Substitutions in a nanobody against an Arm DNA-binding domain

A surface made mostly of polar loops poses a chemical problem for a binder. Its amides, carboxylates and backbone groups already have good partners in water, so a protein that covers them must replace those hydrogen bonds while finding enough nonpolar surface to pack against. The target here, an Arm DNA-binding domain-containing protein from Flavobacteriaceae, presents such a site, and the binder is a nanobody. All structures and outcomes below come from prediction, and none has been measured.

Target sequence: MTSNAKIVLRKKPNKNGLYPLAIRISKNRHSNYHYIGHYIELEYWDEKNIRVRKSHPNAANLNNLLVKKLSEANKMLMDLQAEKTRFIIKSY

Starting nanobody: EVQLQASGGGFVQPGGSLRLSCAASGATSNTYRAGWFRQAPGKEREFVSAIRVSGGTKHYYADSVKGRFTISRDNSKNTVYLQMNSLRAEDTATYYCAWMDKNNSYGYYDYWGQGTQVTVSS

Folding the sequences together gives this model.
């Protein structure tokens, strides 16, 4: 079982020409996206460092939110793994 | 609160040109981005062009209008323009201007004008 979470900028803009920030959750070769409700112009995305460039007026707040949302996703994945471990132990 | 007045629409033959204006009044000091949108009867509103005025000037265009339309602003006025050249029948629509405040990162525009009609026909 393989699961991970990653901050991404989705490459399909909304109807206003702005791109949504999301957490991609990958599980068993399938991906789902949790959209955080915030959008930026494409040039503000630093794909190498996986963050909003500091030249963006809201960069600090957006990057703090992204870290928080990633942490929440990782906690959820850890809790699911712990549940599966407890279920396996109970079966024996 | 911001009020927007779009103007400059009209009737023009294919290949012709029009210049739209969007004048803003009220509490305009927090502008991040201004945009133009259009809606033809029976269709959804679509993005046309935008100019970002905070964090450095940038210009944005829908693929369907690149090379034909130019967005600009008057540095001394709260007015944004859309120069439309090489107009085609499919450009026929009501054109709306919209403004987005600073710190709005929710992907929508805060204020909308009433629209100005552009009709391109032989």
């Amino acid at each position: 079982m393989t699961s991970n979470a990653k901050i991404v900028l989705r490459k399909k803009p909304n109807k206003n020409g702005l791109y949504p920030l999301a957490i991609r959750i990958s599980k068993n070769r399938h991906s789902n996206y949790h959209y955080i409700g915030h959008y930026i112009e494409l040039e503000y995305w630093d794909e190498k460092n996986i963050r909003v460039r500091k030249s963006h007026p809201n960069a600090a707040n957006l990057n703090n939110l992204l870290v928080k949302k990633l942490s929440e996703a990782n906690k959820m994945l850890m809790d699911l793994q712990a549940e599966k471990t407890r279920f396996i132990i109970k079966s024996y | 609160e911001v009020q927007l007045q779009a103007s400059g629409g009209g009737f023009v033959q294919p290949g012709g040109s029009l210049r739209l204006s969007c004048a803003a009044s009220g509490a305009t000091s927090n502008t991040y981005r201004a945009g133009w949108f259009r809606q033809a009867p029976g269709k959804e509103r679509e993005f046309v062009s935008a100019i970002r005025v905070s964090g450095g000037t940038k210009h944005y265009y829908a693929d369907s209008v690149k090379g034909r339309f130019t967005i600009s602003r008057d540095n001394s006025k709260n007015t944004v323009y859309l120069q439309m050249n090489s107009l085609r029948a499919e450009d026929t629509a009501t054109y709306y201007c919209a403004w987005m405040d600073k710190n709005n990162s929710y992907g929508y525009y805060d204020y909308w004008g009433q629209g100005t009609q552009v009709t391109v026909s032989s």

Residues are numbered sequentially along each chain, not by an antibody convention. Each candidate is made from the template, meaning the best design so far, and compared with it.

At the start, the nanobody's CDR3 loop runs along target residues Asn14, Asn16, His38 and Tyr39. In CDR1, Tyr32 hydrogen-bonds to the target's Glu41 and Arg33 forms a salt bridge with it. Arg52 in CDR2 and Tyr60 in the framework engage the target's Glu43, while framework residues Phe37 and Phe47 lie against its Asn16.

The first candidate carries Y109Q in CDR3 and is predicted to be strongly deleterious. The binder's Tyr109 packs against the target's Asn16, and with glutamine there the model cannot place the nanobody with confidence. Although glutamine could in principle hydrogen-bond to an asparagine, the result suggests that a broad, rigid ring serves better here than a flexible amide.

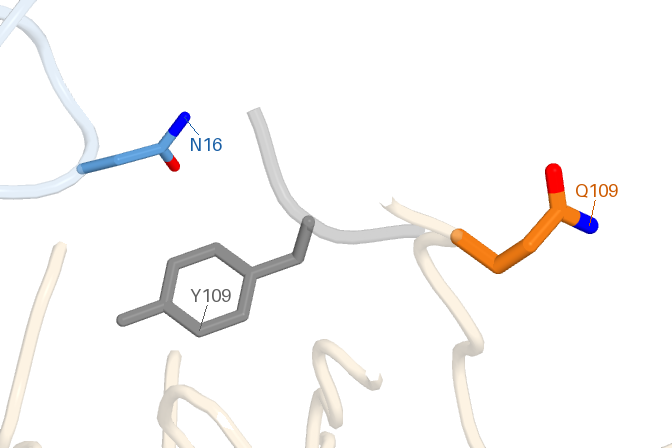
Y109Q near target Asn16, with the variant laid onto the earlier pose, the old side chain in gray, the new one in orange and the target in blue. The close-ups each come from a single predicted structure, whose polar contacts are dashed; the text follows the consensus of the predictions, so the two can differ.

G107D, also in CDR3, ranks far lower than the template. The binder's Gly107 hydrogen-bonds through its backbone to the target's Asn14 and Asn16, and the aspartate version has no reliable pose. Glycine allows close approach and backbone angles that other residues find costly, so adding a side chain may spoil either.

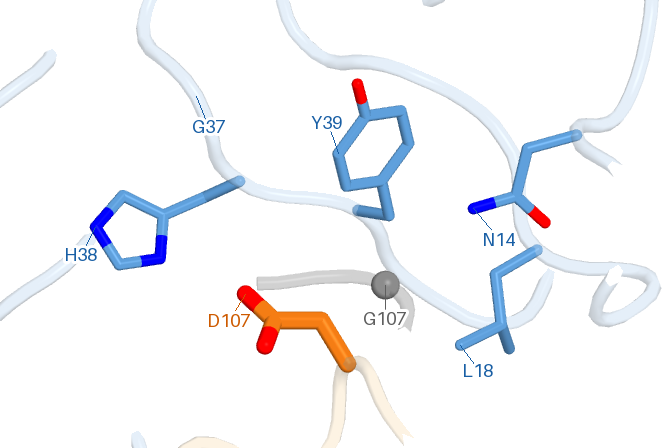
G107D with target Asn14, Leu18, Gly37, His38 and Tyr39.

With N104H, the nanobody is much less likely to bind, by the model. Asn104 in CDR3 only grazes the target's Asn58, yet histidine leaves the binding mode uncertain. So slight a contact does not explain the loss, and the asparagine may matter more for the shape of its own loop.

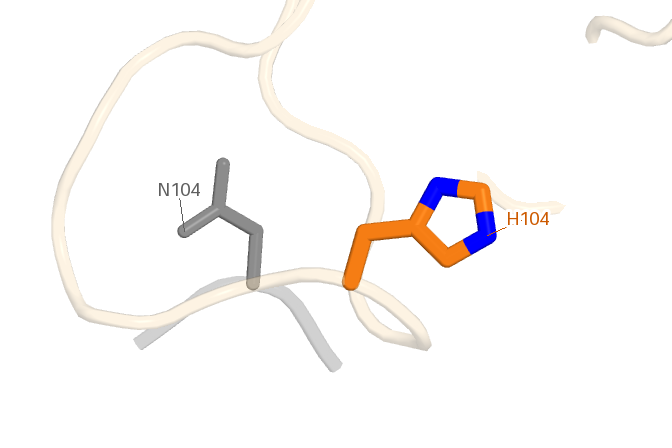
N104H, with no target residue close enough to be drawn.

The substitution G107W is predicted to destabilize the complex severely. Again the glycine's backbone bonds to target Asn14 and Asn16 give way to an unsettled pose. Aspartate and tryptophan have little in common chemically, which suggests that the difficulty lies in replacing glycine at all.

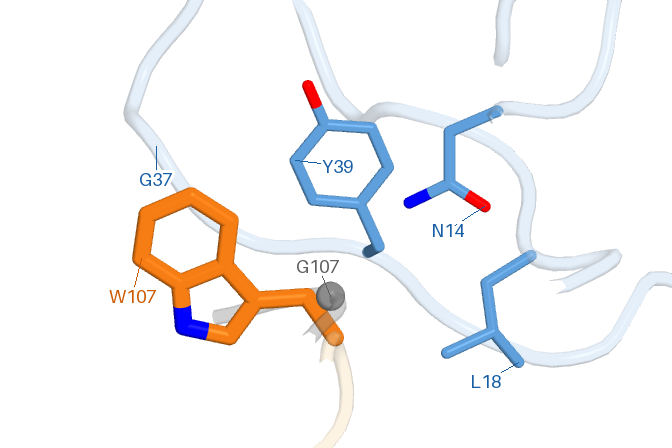
G107W with target Asn14, Leu18, Gly37 and Tyr39.

A candidate combining Y32D and R33Y in CDR1 with N103L in CDR3 ranks far lower. In the template, Tyr32 and Arg33 both hold the target's Glu41 and also pack on its Pro57 and Leu18 respectively, while Asn103 just brushes its Asn58. No dependable arrangement emerges for the variant. Removing a positive charge and adding a negative one beside a glutamate is a plausible cause, but the three effects cannot be separated.

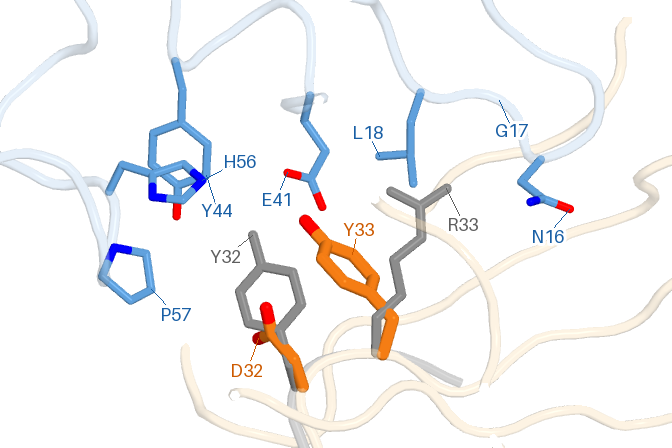
R33Y and Y32D laid onto the earlier pose, with target residues including Leu18, Glu41, Tyr44 and Pro57.

Together, K58M in CDR2 and S105T and Y106F in CDR3 are predicted to stabilize the complex. The binder's Lys58 hardly reaches the target's Glu43, whereas Met58 packs against both Glu43 and Tyr44. Thr105 keeps the serine's hydrogen bond to target His38 and its backbone pairing with Tyr39, and adds packing on His38, Asn58 and Leu62. Phe106 rests on His38 as the tyrosine did. Elsewhere, the binder's Phe47 gains contact with target Gly17, and its Arg33 loses contact with Leu18.

The likely gain is more nonpolar contact with the hydrogen bonds at position 105 intact, though no single substitution can take the credit. All three are carried into the new template.

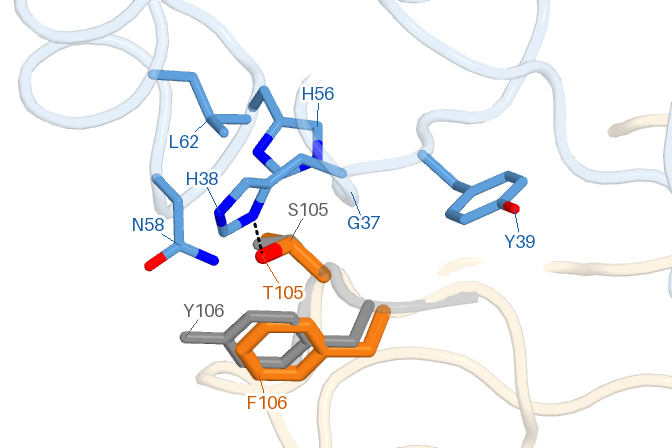
S105T and Y106F with target residues including His38, Tyr39, Asn58 and Leu62.

R52L in CDR2 is predicted to be beneficial. In the current template Arg52 hydrogen-bonds to the target's Tyr44, while leucine makes only glancing contact with Glu41 and Tyr44. The binder's Arg33 also regains its packing on target Leu18. The contacts explain the gain only in part; one possibility is that the arginine's bond does not repay the cost of drawing a long, charged side chain out of water. Leu52 joins the template.

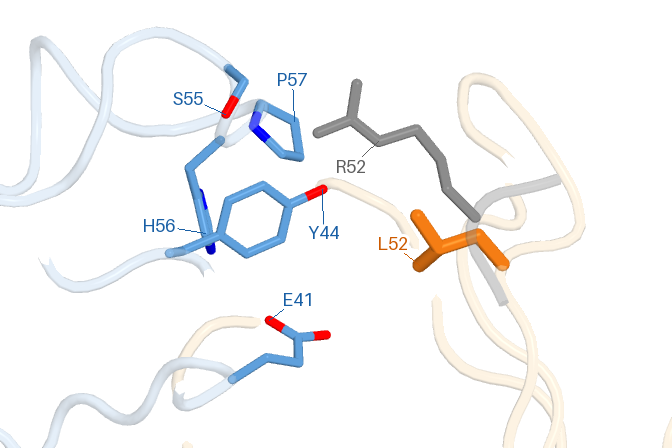
R52L with target Glu41, Tyr44, Ser55, His56 and Pro57.

The combination of Y32W, N103R and G107L is much less likely to bind, by the model. It alters the binder's hydrogen bond to target Glu41, its light touch on Asn58 and its backbone contact with Asn14 and Asn16, and the pose becomes uncertain. Given the earlier single substitutions at Gly107, losing the glycine could be enough, so little is learned about the other two.

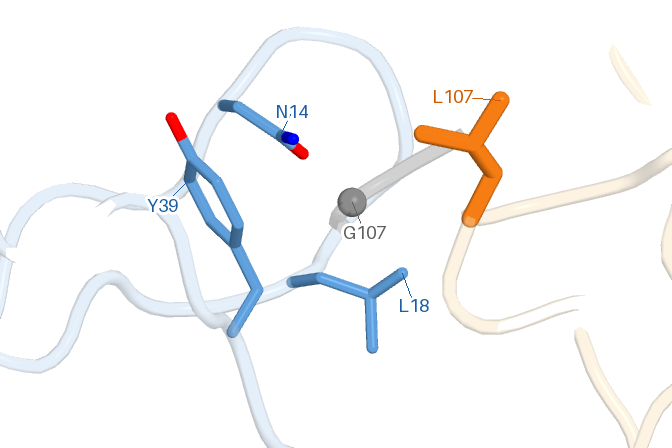
G107L laid onto the earlier pose, with target Asn14, Leu18 and Tyr39.

Y32L on its own ranks lower than the template. Leucine still packs on the target's Pro57, which the binder's Lys102 now touches as well, but the tyrosine's hydrogen bond and packing with Glu41 are gone. Nonpolar bulk appears to do only part of the job: tyrosine offers a ring for the proline and a hydroxyl for the carboxylate.

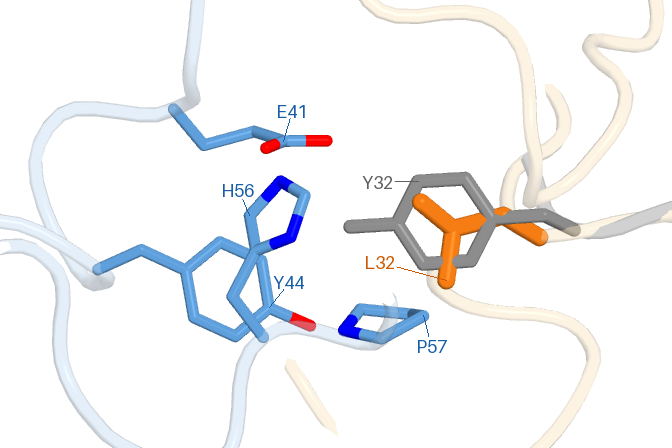
Y32L with target Glu41, Tyr44, His56 and Pro57.

The model predicts N104S to be strongly deleterious. Neither asparagine nor serine has a persistent contact with the target here. The binder's Arg33 gains a hydrogen bond to the backbone of target Asn16 and its Phe47 slips off Gly17, shifts that hardly account for so large a drop. Since both a larger and a smaller replacement fare poorly, Asn104 may help hold CDR3 in its binding shape.

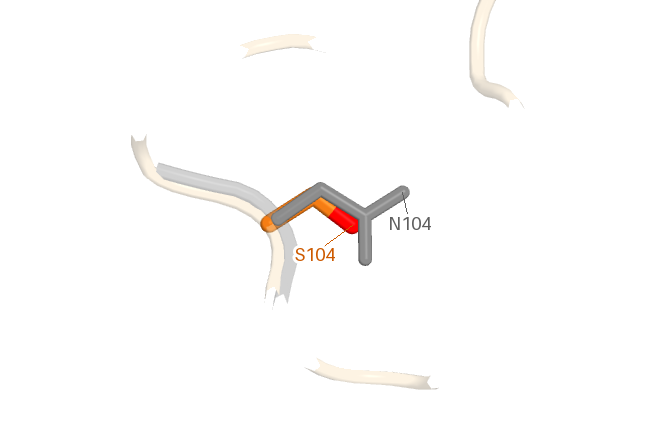
N104S, with no target residue near enough to be shown.

Next door, N103K is predicted to be neutral. Lysine skims the target's Asn58 just as asparagine does, and the added charge finds no evident partner. Position 103 thus seems more tolerant than its neighbour, but with nothing gained the template keeps Asn103.

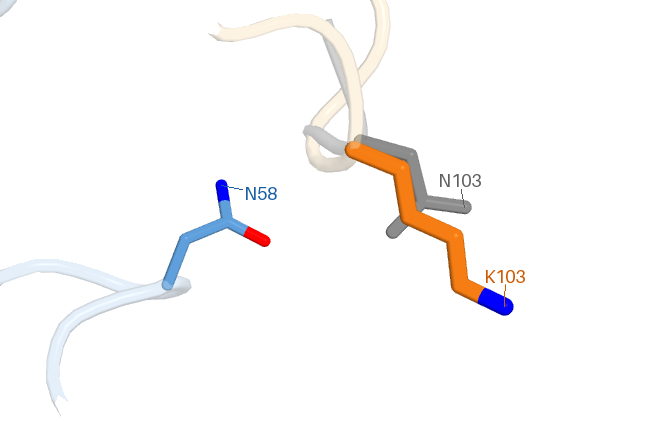
N103K with target Asn58.

The candidate with M58K, T105N and F106Y is predicted to destabilize the complex greatly. It gives up Met58, which packs on target Glu43 and Tyr44, along with Thr105 and Phe106 around target His38, and it yields no trustworthy pose. Two substitutions restore starting residues, while asparagine at 105 is new and lacks threonine's methyl and hydroxyl. The result fits the value of the earlier trio without showing which member matters most.

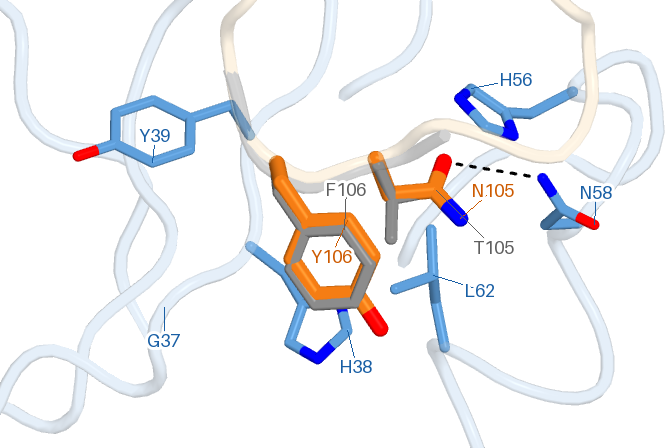
T105N and F106Y with target residues including His38, Tyr39, Asn58 and Leu62.

Making L52D, F106I and Y109K at once ranks far lower, and the model no longer settles on a binding mode. Aspartate replaces a leucine near the target's acidic Glu41, while the rings that rest on its His38 and Asn16 are both removed. Any of these could contribute, and the loss of Tyr109 has already been costly alone.

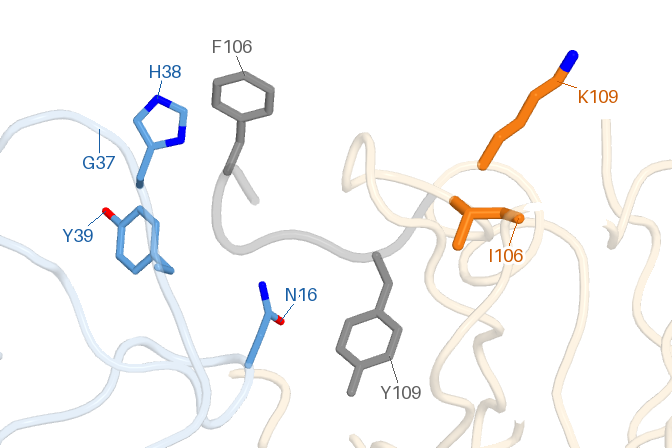
F106I and Y109K laid onto the earlier pose, with target Asn16, Gly37, His38 and Tyr39.

With Y32P, L52R and G107N, the nanobody is far less likely to bind, by the model. Proline cannot supply the tyrosine's hydrogen bond to target Glu41, arginine undoes a favorable substitution near Tyr44, and asparagine adds a side chain where the backbone meets Asn14 and Asn16. The pose is too uncertain to apportion the loss.

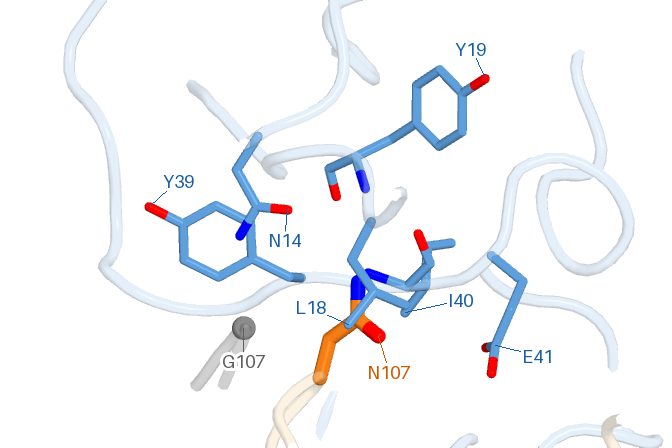
G107N laid onto the earlier pose, with target residues including Asn14, Leu18, Tyr39 and Glu41.

A34M in CDR1 is predicted to stabilize the complex. Neither alanine nor methionine makes a lasting contact with the target, but other binder residues adjust. Tyr32 and Leu52 now pack on the target's Tyr44, and Arg33 hydrogen-bonds to the backbone of Asn16, losing its packing on Glu41 while keeping the salt bridge. This position usually points into a nanobody's core, so methionine may fill space beneath the loops and position them better. Met34 is carried forward.

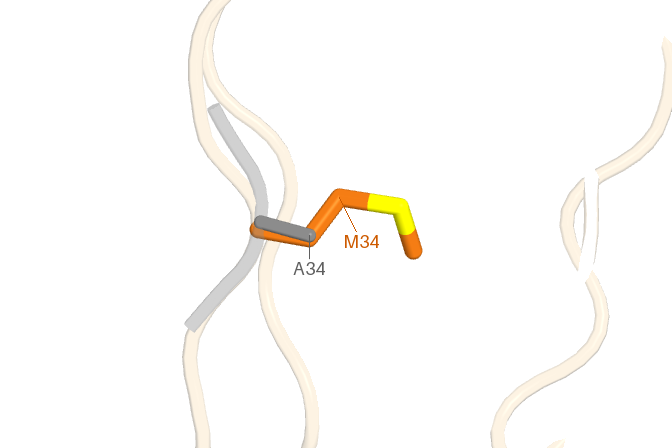
A34M, with no target residue within drawing distance.

The set Y32N, M58K and G107H is predicted to be highly deleterious. It removes both Tyr32 and Met58 from the patch around target Tyr44 and puts a ring on the position that bonds to Asn14 and Asn16. The model offers no convincing pose, in line with every other replacement of Gly107, although all three substitutions may contribute.

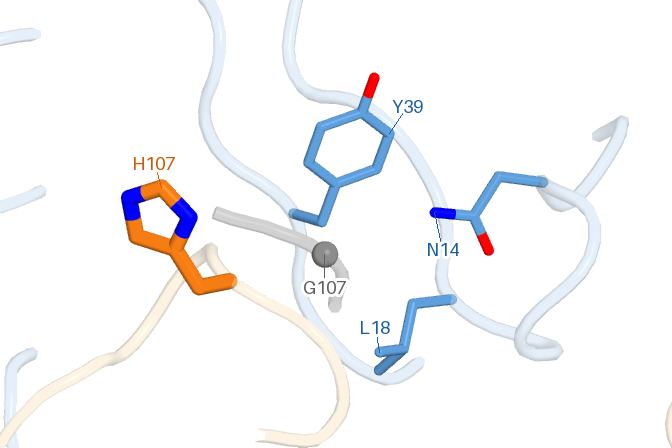
G107H laid onto the earlier pose, with target Asn14, Leu18 and Tyr39.

The best design overall carries A34M, R52L, K58M, S105T and Y106F. It ranks far higher than the starting nanobody, and its interface is predicted with confidence.

Final nanobody: EVQLQASGGGFVQPGGSLRLSCAASGATSNTYRMGWFRQAPGKEREFVSAILVSGGTMHYYADSVKGRFTISRDNSKNTVYLQMNSLRAEDTATYYCAWMDKNNTFGYYDYWGQGTQVTVSS

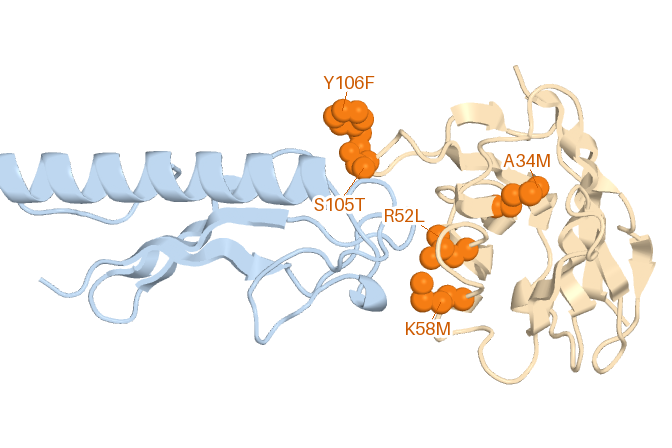
The whole final complex, with the target in pale blue, the binder in pale orange and the side chains that differ from the start as orange spheres.

For this target, the predictions favor a binder whose CDR3 backbone lies close against the loops. That means glycine at binder position 107, bonding to target Asn14 and Asn16, and tyrosine at 109 to cover Asn16. Threonine at 105 and phenylalanine at 106 suit the region around the target's His38, though they are supported only as a group with Met58.

Around the target's Glu41, Glu43 and Tyr44, the predictions favor a few polar partners set among nonpolar ones. The binder's Tyr32 and Arg33 satisfy Glu41 and its Tyr60 bonds to Glu43, while Leu52 and Met58 pack on Tyr44. Behind the interface, methionine at 34 and asparagine at 104 are preferred, probably for their effect on loop shape.

The changes to avoid, by these predictions, are adding a side chain at 107, giving up the tyrosine at 32 or 109, and treating Asn104 as free to vary because it makes so little contact. Nearby glutamates are also not reason enough to add positive charge, since leucine ranks above arginine at position 52.